User: The target is ribonuclease HII from Hyphomicrobiales: MVRTRPDSPLLFEIVQRPDFSFETSAEAEGLWPVAGMDEAGRGPLAGPVVAAAVVLDPDNIPAGLDDSKRLNHAQREALFETILHSARAVAVSSVCAESIDTTDIRKASLEAMRRSVCGLSVRPKLALADGRDVPPGLPCLGRALVKGDQRSQSIAAASIVAKVIRDRMMMDCGRRHMHYGFEIHMGYATVRHRSAIVAHGPVQRLHRISFAPFRTADSDA

The starting design is a 65-residue minibinder: MRVFFVLNFFLLLLFLAGKSHTISIYKDDKRFRFIAISDNGTIYVLDFDDDDDDEKFRFFRRKIR

The two are predicted to dock like this:
């Protein structure tokens, strides 16, 4: 018998999966088209923060959309390709490490999401943001959804696009800077990454020098 | 996956620029146009047809002043 511990019922598990109900409700309010937006890469020591915005086609929603972190690599890649072929519009923005350092990671994440919505070939009337914050300056109405990538299929699609794109950019970083392991840890502060920084120093314009361990423990919350 | 390889090539070119970018993705049937706008005003365009018999793509770069 395989035991799960604690609080995990064996027969009934509530798994929240995204659906299209937020989008359908918005359409009933006259807020259509609806975009979902999400970012990837707030936590890493290196590389850009990447955001995506997606307007789904309600007649052709990819099966299996979910929080990108609950999918394996092959599932994300397959869904990314399906999203590109089936969505009404997709846009992606990267905000580089230097820009993160001149602002902060929260503002950079919101800016990446704003730019992604602005880059959509179809202008939405509502953009659904993952998390608690709506990016300022959206060209449309914005609503934040906590854990939105598990609740809205539009946000889930955006989470997959952002994750796939960022991971590919970090793999490119690994090919150009072979001693850091970017292709494995995607810029996150693993033991390998921290050790490489000690041995070889930070990579200019790639490492986020405003982040610990590069700065003293000052914080802009 | 052919879209995978073409997109990776496009992302590599954007990485070499070292700036922030916004990529708009346009499609018509199986034809894709990727348009990236960099913070420095450079526009990158990559056209790609994801048809079975056609793996050709076209790349264009222009700096806007």
């Amino acid at each position: 018998m395989v035991r799960t511990r604690p609080d995990s019922p064996l027969l009934f598990e509530i798994v929240q999966r995204p659906d299209f109900s937020f989008e359908t409700s918005a359409e009933a309010e006259g807020l259509w088209p609806v975009a979902g937006m999400d970012e990837a890469g707030r936590g890493p020591l290196a590389g850009p923060v990447v955001a995506a915005a997606v307007v789904l086609d309600p007649d052709n929603i990819p099966a299996g959309l979910d929080d990108s972190k609950r999918l394996n690599h092959a599932q994300r890649e397959a869904l990314f390709e399906t999203i590109l072929h089936s969505a009404r519009a997709v846009a992606v923005s990267s905000v580089c490490a230097e820009s993160i350092d001149t602002t902060d990671i929260r503002k950079a994440s919101l800016e990446a999401m704003r730019r992604s919505v602005c880059g959509l070939s179809v202008r939405p009337k509502l953009a659904l943001a993952d998390g608690r914050d709506v990016p300022p300056g959206l060209p449309c109405l914005g609503r934040a959804l906590v854990k939105g990538d598990q609740r809205s299929q539009s946000i889930a699609a955006a989470s997959i696009v952002a994750k796939v794109i960022r991971d590919r950019m970090m793999m490119d970083c690994g090919r150009r800077h072979m001693h850091y392991g970017f292709e494995i840890h995607m810029g996150y502060a693993t033991v390998r990454h921290r050790s490489a920084i000690v041995a070889h120093g930070p990579v200019q314009r790639l490492h986020r020098i405003s982040f610990a361990p590069f700065r003293t423990a000052d914080s802009d919350a | 996956m052919r879209v995978f390889f073409v997109l990776n090539f496009f992302l590599l070119l954007l990485f070499l620029a070292g700036k922030s970018h916004t990529i708009s993705i346009y499609k018509d049937d199986k034809r894709f146009r990727f348009i990236a706008i960099s913070d420095n005003g450079t526009i990158y365009v990559l056209d790609f047809d994801d048809d079975d018999d056609d793996e050709k793509f076209r790349f264009f770069r222009r700096k806007i002043r």

Where does it sit?

Expert: The binder's first helix lies against target helices bearing Phe80, Leu84, Ile165, Arg168 and Asp172. Its first strand pairs with a target strand through backbone hydrogen bonds to Val90, Val92 and Ser94. All structures and binding outcomes here are computational estimates, with no measurements behind them.

User: Call the best design so far the template, and make each candidate by mutating that binder. What does Leu7Val do?

Expert: It is predicted to be neutral, so the template stays. Leu7, in the binder's first helix, rests against target Phe80. The shorter valine only grazes target Phe80, Leu84, Ile165 and Arg168, but the looser fit has no evident cost.

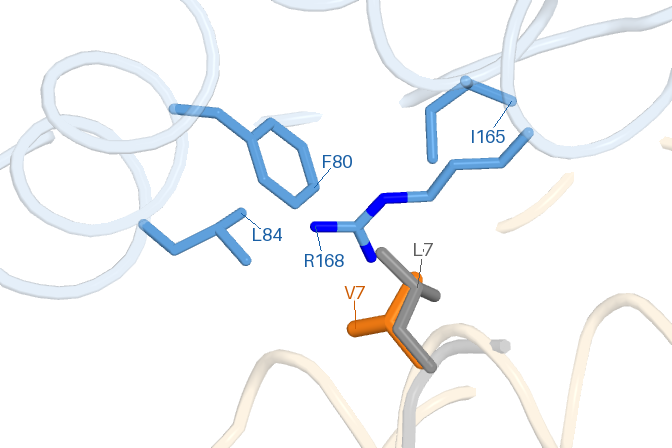
Leu7Val near target Phe80, Leu84, Ile165 and Arg168, with the old side chain gray, the new one orange and target residues blue. Each close-up shows one of several predicted models, with close polar atoms joined by dashes; only those that persist from model to model count as bonds in the text.

User: What about Leu7Lys, Ser24Tyr and Phe32Leu together?

Expert: Predicted affinity decreases sharply, and the candidate is dropped. Binder position 7 loses target Phe80, and position 32, in the second strand, loses target Leu84 and His85. On the first strand, Tyr24 lies against target Gly119, whose backbone the serine hydrogen-bonds. The binder shifts, bringing its Phe9 and Leu13 against the target while Phe4 and Leu11 lose contacts. A charge in a hydrophobic patch is a plausible cause, but the three effects cannot be separated.

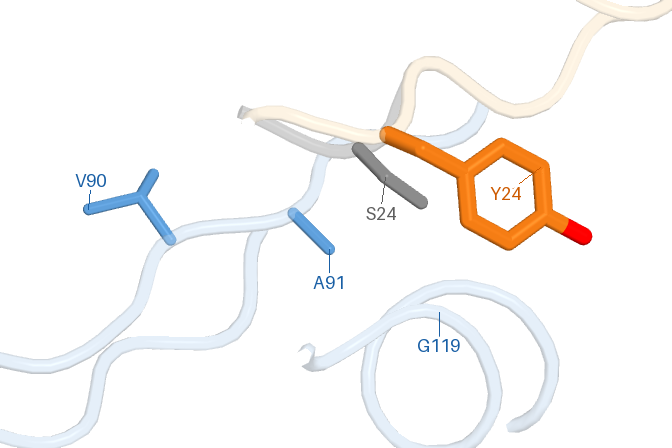
Ser24Tyr with target Val90, Ala91 and Gly119.

User: How does Phe4Lys fare?

Expert: Predicted affinity is essentially unchanged, and the mutation is not kept. Phe4, early in the binder's helix, leans on target Glu77 and Arg168. Lysine instead forms a salt bridge with target Glu81, and its backbone hydrogen-bonds to Arg168. Binder Phe15 also picks up target Pro48. These gains may offset the lost aromatic packing.

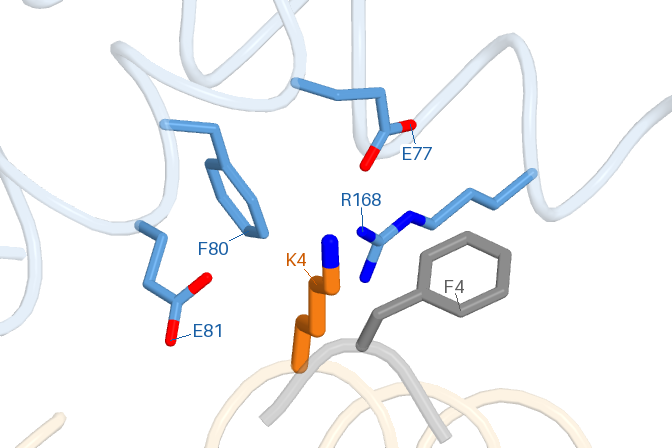
Phe4Lys with target Glu77, Phe80, Glu81 and Arg168.

User: And Phe15Met, Leu16Phe and Asp39Phe?

Expert: This candidate is predicted to bind far worse, so the template stands. In the binder's helix, Met15 gives up the contact with target Cys173 and only brushes Asp172 and Arg176, while Phe16 fails to keep leucine's contact with Arg176. Loop position 39 loses its salt bridge to target Arg115, and binder Phe4 also loses its packing. Any of these losses could contribute.

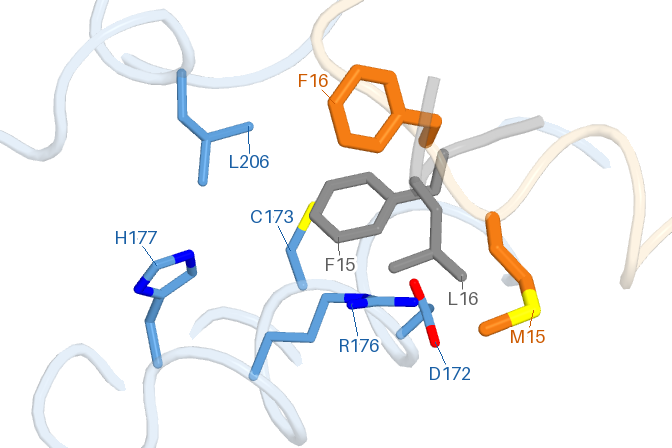
Phe15Met and Leu16Phe with target Asp172, Cys173, Arg176, His177 and Leu206.

User: What happens with Phe4Met, Ser20Glu and Ile23Gln?

Expert: They are predicted to impair binding severely and are discarded. In the template, Phe4 meets target Glu77 and Arg168, loop residue Ser20 hydrogen-bonds to the backbone of target Cys96, and Ile23 pairs with target Val92. The candidate cannot be placed reliably, so there are no new contacts to explain the result. Glutamate cannot donate a hydrogen bond as serine does, though its role here is conjecture.

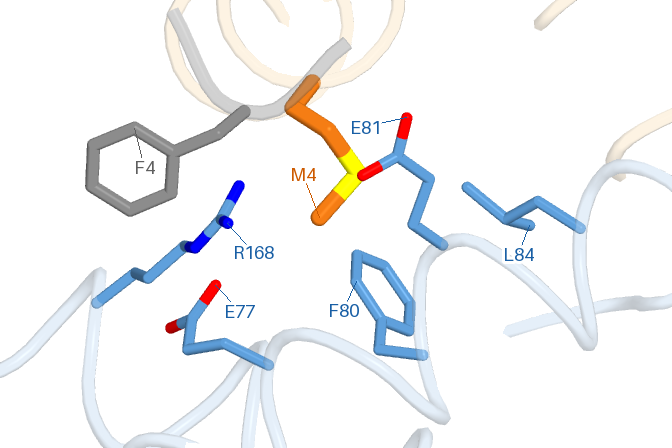
Phe4Met with target Glu77, Phe80, Glu81, Leu84 and Arg168.

User: What does Phe4Tyr do?

Expert: It ties with the template by the score and is not adopted. Tyrosine still lies against target Arg168 but no longer against Glu77, and its hydroxyl gains no hydrogen bond to the target.

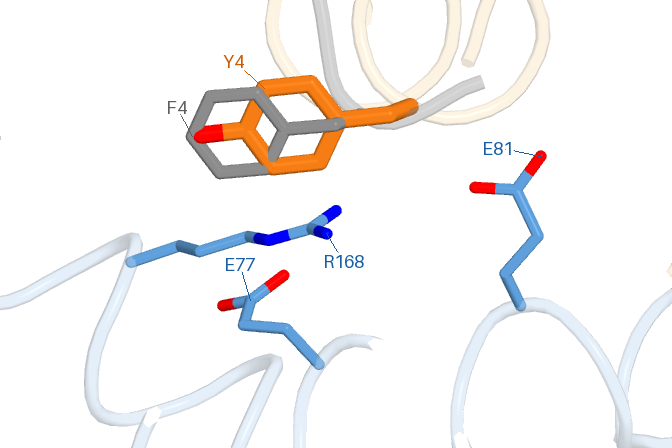
Phe4Tyr with target Glu77, Glu81 and Arg168.

User: How about Leu11Met, Leu12Val and Phe32Ala?

Expert: The combination is predicted to be strongly deleterious and is dropped. In the template, helix residue Leu11 sits against target Ile165 and Arg168, Leu12 against Asp172, and Phe32 against Leu84 and His85. None of the replacements holds a consistent contact. The binder moves, and its Phe34 takes over Leu84 and His85, while its Phe4, Leu7 and Phe15 lose contacts. Reshaping several hydrophobic side chains at once probably unseats the helix.

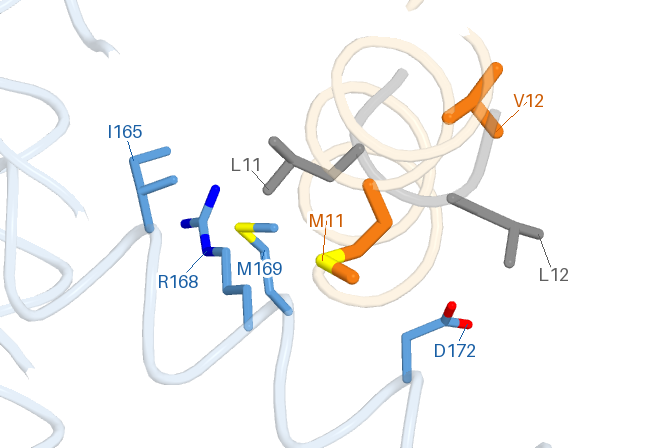
Leu11Met and Leu12Val with target Ile165, Arg168, Met169 and Asp172.

User: And Phe15Thr?

Expert: It is predicted to improve binding, and this candidate becomes the template. Binder Phe15 contacts target Cys173, whereas threonine settles against Asp172. Elsewhere, binder Phe4 loses target Arg168. A small polar side chain may suit this partly charged surface better than a bulky ring. The earlier Phe15Met is no test of that idea, because it comes with two other mutations.

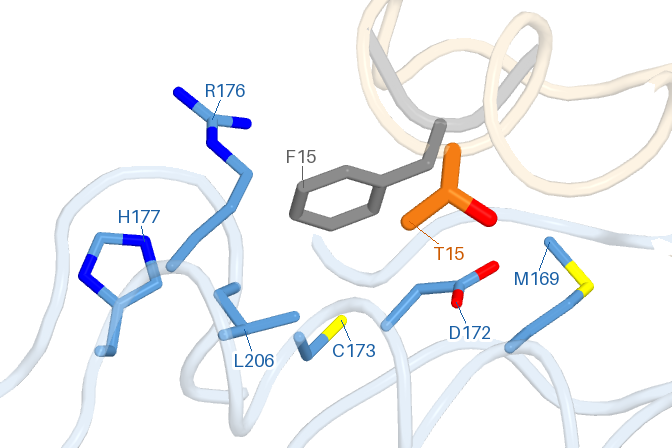
Phe15Thr with target Met169, Asp172, Cys173, Arg176, His177 and Leu206.

User: What do Leu16Pro, His21Phe and Asp50Glu do?

Expert: Predicted affinity increases, and all three join Thr15 in the template. On the binder's first strand, Phe21 keeps the backbone pairing with target Ser94. It loses a further hydrogen bond to that residue but now presses against both Ser94 and Met169. Pro16 retains the contact with target Arg176. Loop residue Glu50 keeps the hydrogen bond to target His85 and adds packing there, although it lies near the similarly charged Glu81. Binder Phe4 regains target Arg168, while Val3 loses His85 and Thr15 loses Asp172. An aromatic ring against methionine is an appealing explanation, but no candidate isolates it.

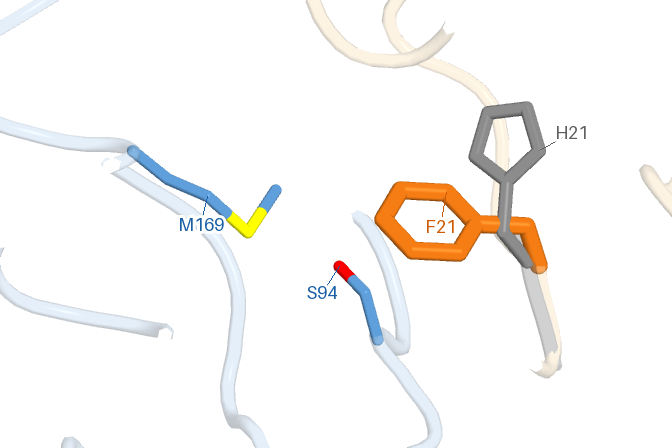
His21Phe with target Ser94 and Met169.

User: What about Ala17Thr?

Expert: The mutation is predicted to be neutral and is left out. Ala17, in the binder's helix, only skims target Arg205, and threonine finds no lasting partner, which suggests a peripheral position. Binder Lys27 loses its contact with target Leu84 at no apparent cost.

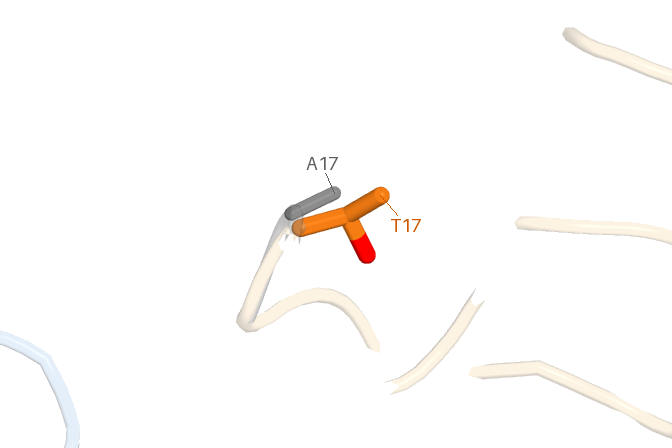
Ala17Thr, with no target residue close enough to be drawn.

User: How do Arg2Lys, Phe4Ser and Leu12Glu fare?

Expert: This candidate is predicted to bind about as well as the template, which stays. Near the binder's N terminus, Lys2 rests on target Glu81, which arginine hardly reaches. Ser4 trades the ring's contacts for packing against target Phe80 and hydrogen bonds to Glu81 and, through its backbone, Arg168. Glu12 forms a salt bridge with target Arg175 but puts a negative charge beside Asp172, leucine's former partner. Binder Lys27 loses target Leu84. The gains and losses may cancel.

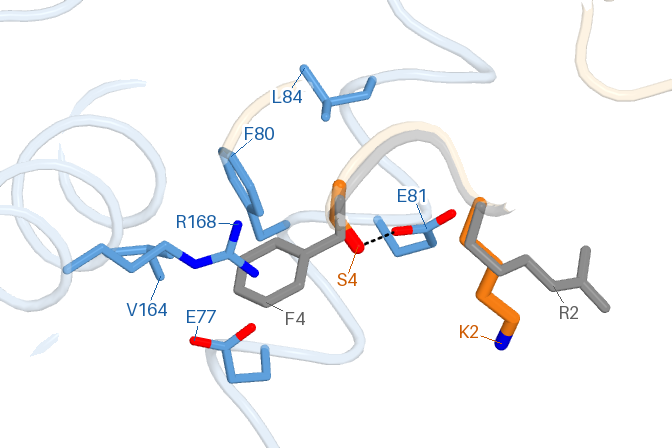
Phe4Ser and Arg2Lys with target Glu77, Phe80, Glu81, Leu84, Val164 and Arg168.

User: And Phe4Leu?

Expert: Predicted affinity holds level, so Phe4 remains. Leucine lies against target Phe80 and Glu81 instead of Glu77 and Arg168, and its backbone hydrogen-bonds to Arg168. This patch offers both charged and nonpolar partners, which may explain why such different side chains fit.

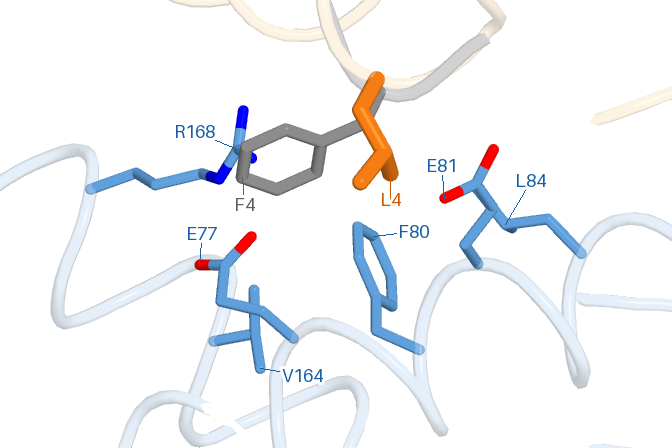
Phe4Leu with target Glu77, Phe80, Glu81, Leu84, Val164 and Arg168.

User: What does Ala17Ser do?

Expert: By the score it is neither superior nor inferior, and the template is unchanged. Serine, like alanine, makes only glancing contact with target Arg205, so its hydroxyl seems to add nothing to the interface.

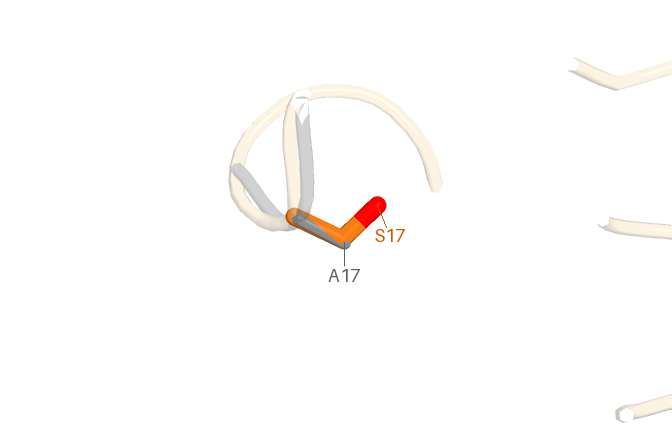
Ala17Ser, with no target residue near enough to appear.

User: What about Ile23Leu?

Expert: No change in binding is predicted, and Ile23 is retained. Both residues make the same backbone hydrogen bond with target Val92. Strand pairing uses main-chain atoms, so it plausibly survives an exchange of similar side chains.

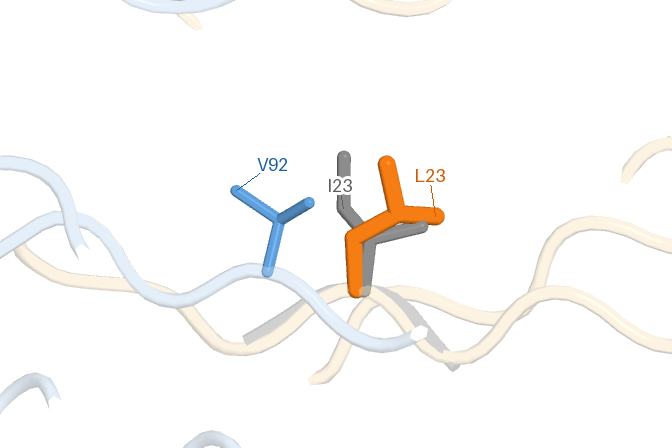
Ile23Leu with target Val92.

User: And Val3Ile?

Expert: It is predicted to be neutral and is not carried forward. Val3, at the start of the binder's helix, touches target Leu84. The larger isoleucine also reaches target Glu81, but binder Lys27 loses Leu84, so there may be little net gain in packing.

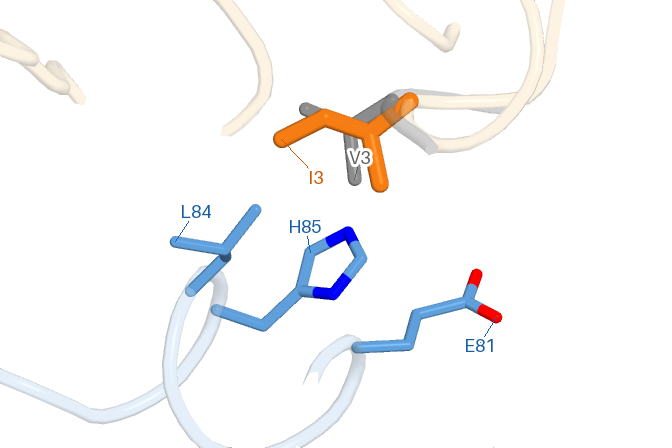
Val3Ile with target Glu81, Leu84 and His85.

User: What happens with Phe4Ser, Leu7Ile and Ala17Leu?

Expert: Predicted affinity stays about the same, as does the template. Ser4 again replaces the ring's contacts with hydrogen bonds to target Glu81 and Arg168, and it nestles against Phe80 and Glu81. Ile7 keeps both of leucine's partners in this template, target Phe80 and Ile165. The backbone of Leu17 hydrogen-bonds to target Arg205, which alanine only skims. Binder Arg2 and Val3 gain contacts with target Glu81, and Val3 with His85, while Val3 and Lys27 lose Leu84. Extra hydrogen bonds at a surface may bring little because they replace bonds to water.

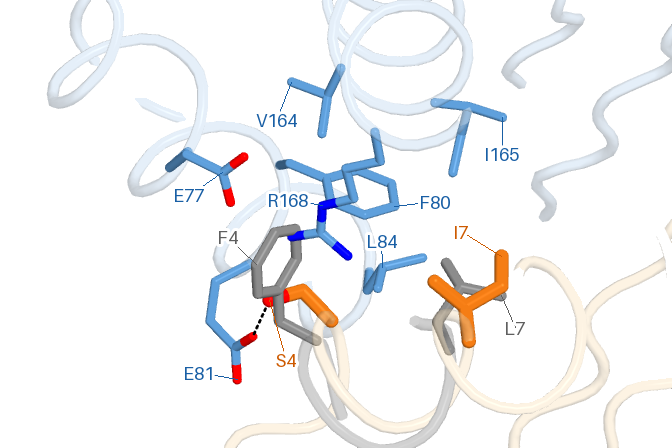
Phe4Ser and Leu7Ile with target Glu77, Phe80, Glu81, Leu84, Val164, Ile165 and Arg168.

User: How about Arg2Lys, Pro16Leu and Lys19Leu?

Expert: The candidate matches the template by the score and does not replace it. Lys2, like arginine, scarcely reaches target Glu81 here, and Leu16 meets target Arg176 as proline does. Loop position 19 loses its salt bridge to target Glu98, leaving leucine to brush Cys96 and Arg205. Binder Thr15 regains target Asp172 and the backbone of Gly18 hydrogen-bonds to Arg205, perhaps in compensation. The result hints that proline is not essential to the earlier gain.

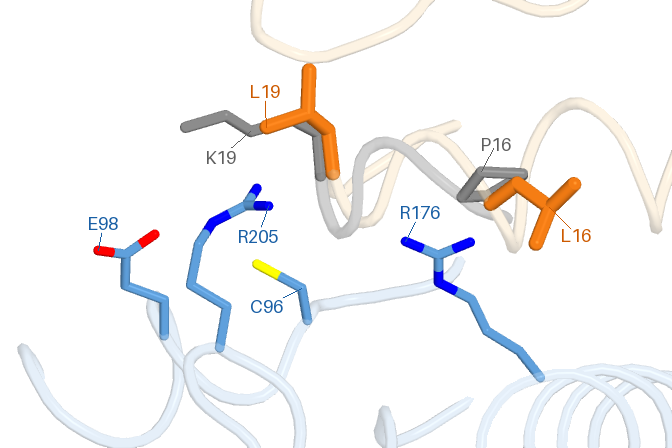
Lys19Leu and Pro16Leu with target Cys96, Glu98, Arg176 and Arg205.

User: What does Asp39Glu do?

Expert: It is predicted neither to improve nor to impair binding, so Asp39 stays. Either acid forms the salt bridge from this binder loop to target Arg115, suggesting that the extra length is easily accommodated.

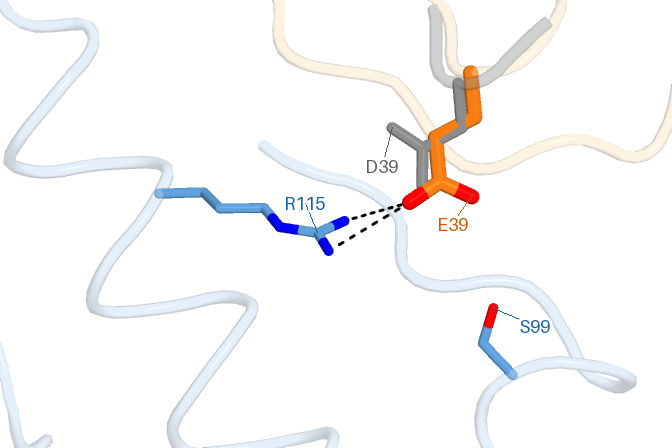
Asp39Glu with target Ser99 and Arg115.

User: Which design is best overall?

Expert: The template carrying Phe15Thr, Leu16Pro, His21Phe and Asp50Glu is predicted to bind far better than the starting design, and its interface is modelled with confidence. Its sequence is: MRVFFVLNFFLLLLTPAGKSFTISIYKDDKRFRFIAISDNGTIYVLDFDEDDDDEKFRFFRRKIR

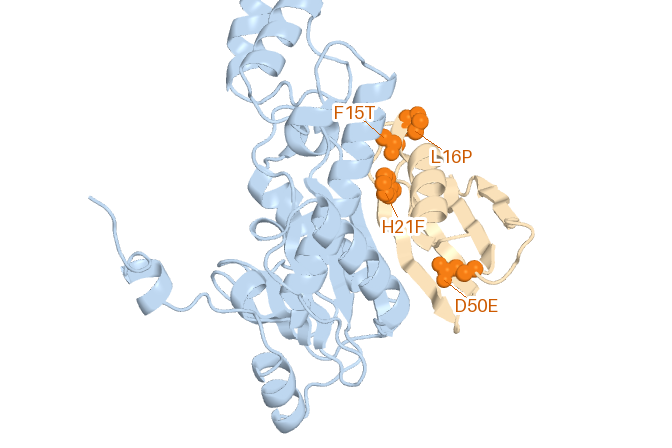
The whole final complex, with the target pale blue, the binder pale orange and the side chains that differ from the start as orange spheres.

User: What does this target want from a binder?

Expert: The predictions favor a paired strand beside a largely hydrophobic helix face. Binder positions 21, 23 and 25 pair with target Ser94, Val92 and Val90, and either isoleucine or leucine serves at 23. On the helix, they favor aliphatic side chains at 7 and 11 against target Phe80, Ile165 and Arg168, with Asn8 hydrogen-bonding to Arg168. Binder Phe32 covers target His85, and an acid at 39 meets target Arg115.

Threonine in place of phenylalanine at 15 is the only mutation predicted to be beneficial on its own. Phe21 against target Met169, Pro16 against Arg176 and Glu50 against His85 are favored as a group. Binder position 4 accepts aromatic, aliphatic or basic side chains, and positions 3 and 17 tolerate modest changes, all without predicted gain.

The predictions disfavor combinations that put a charge at binder position 7, trim Phe32, reshape Leu11 and Leu12, remove the acid at 39, or place glutamate at 20 and glutamine at 23. Each of these warnings comes from a candidate with several mutations, so none can be pinned on a single residue.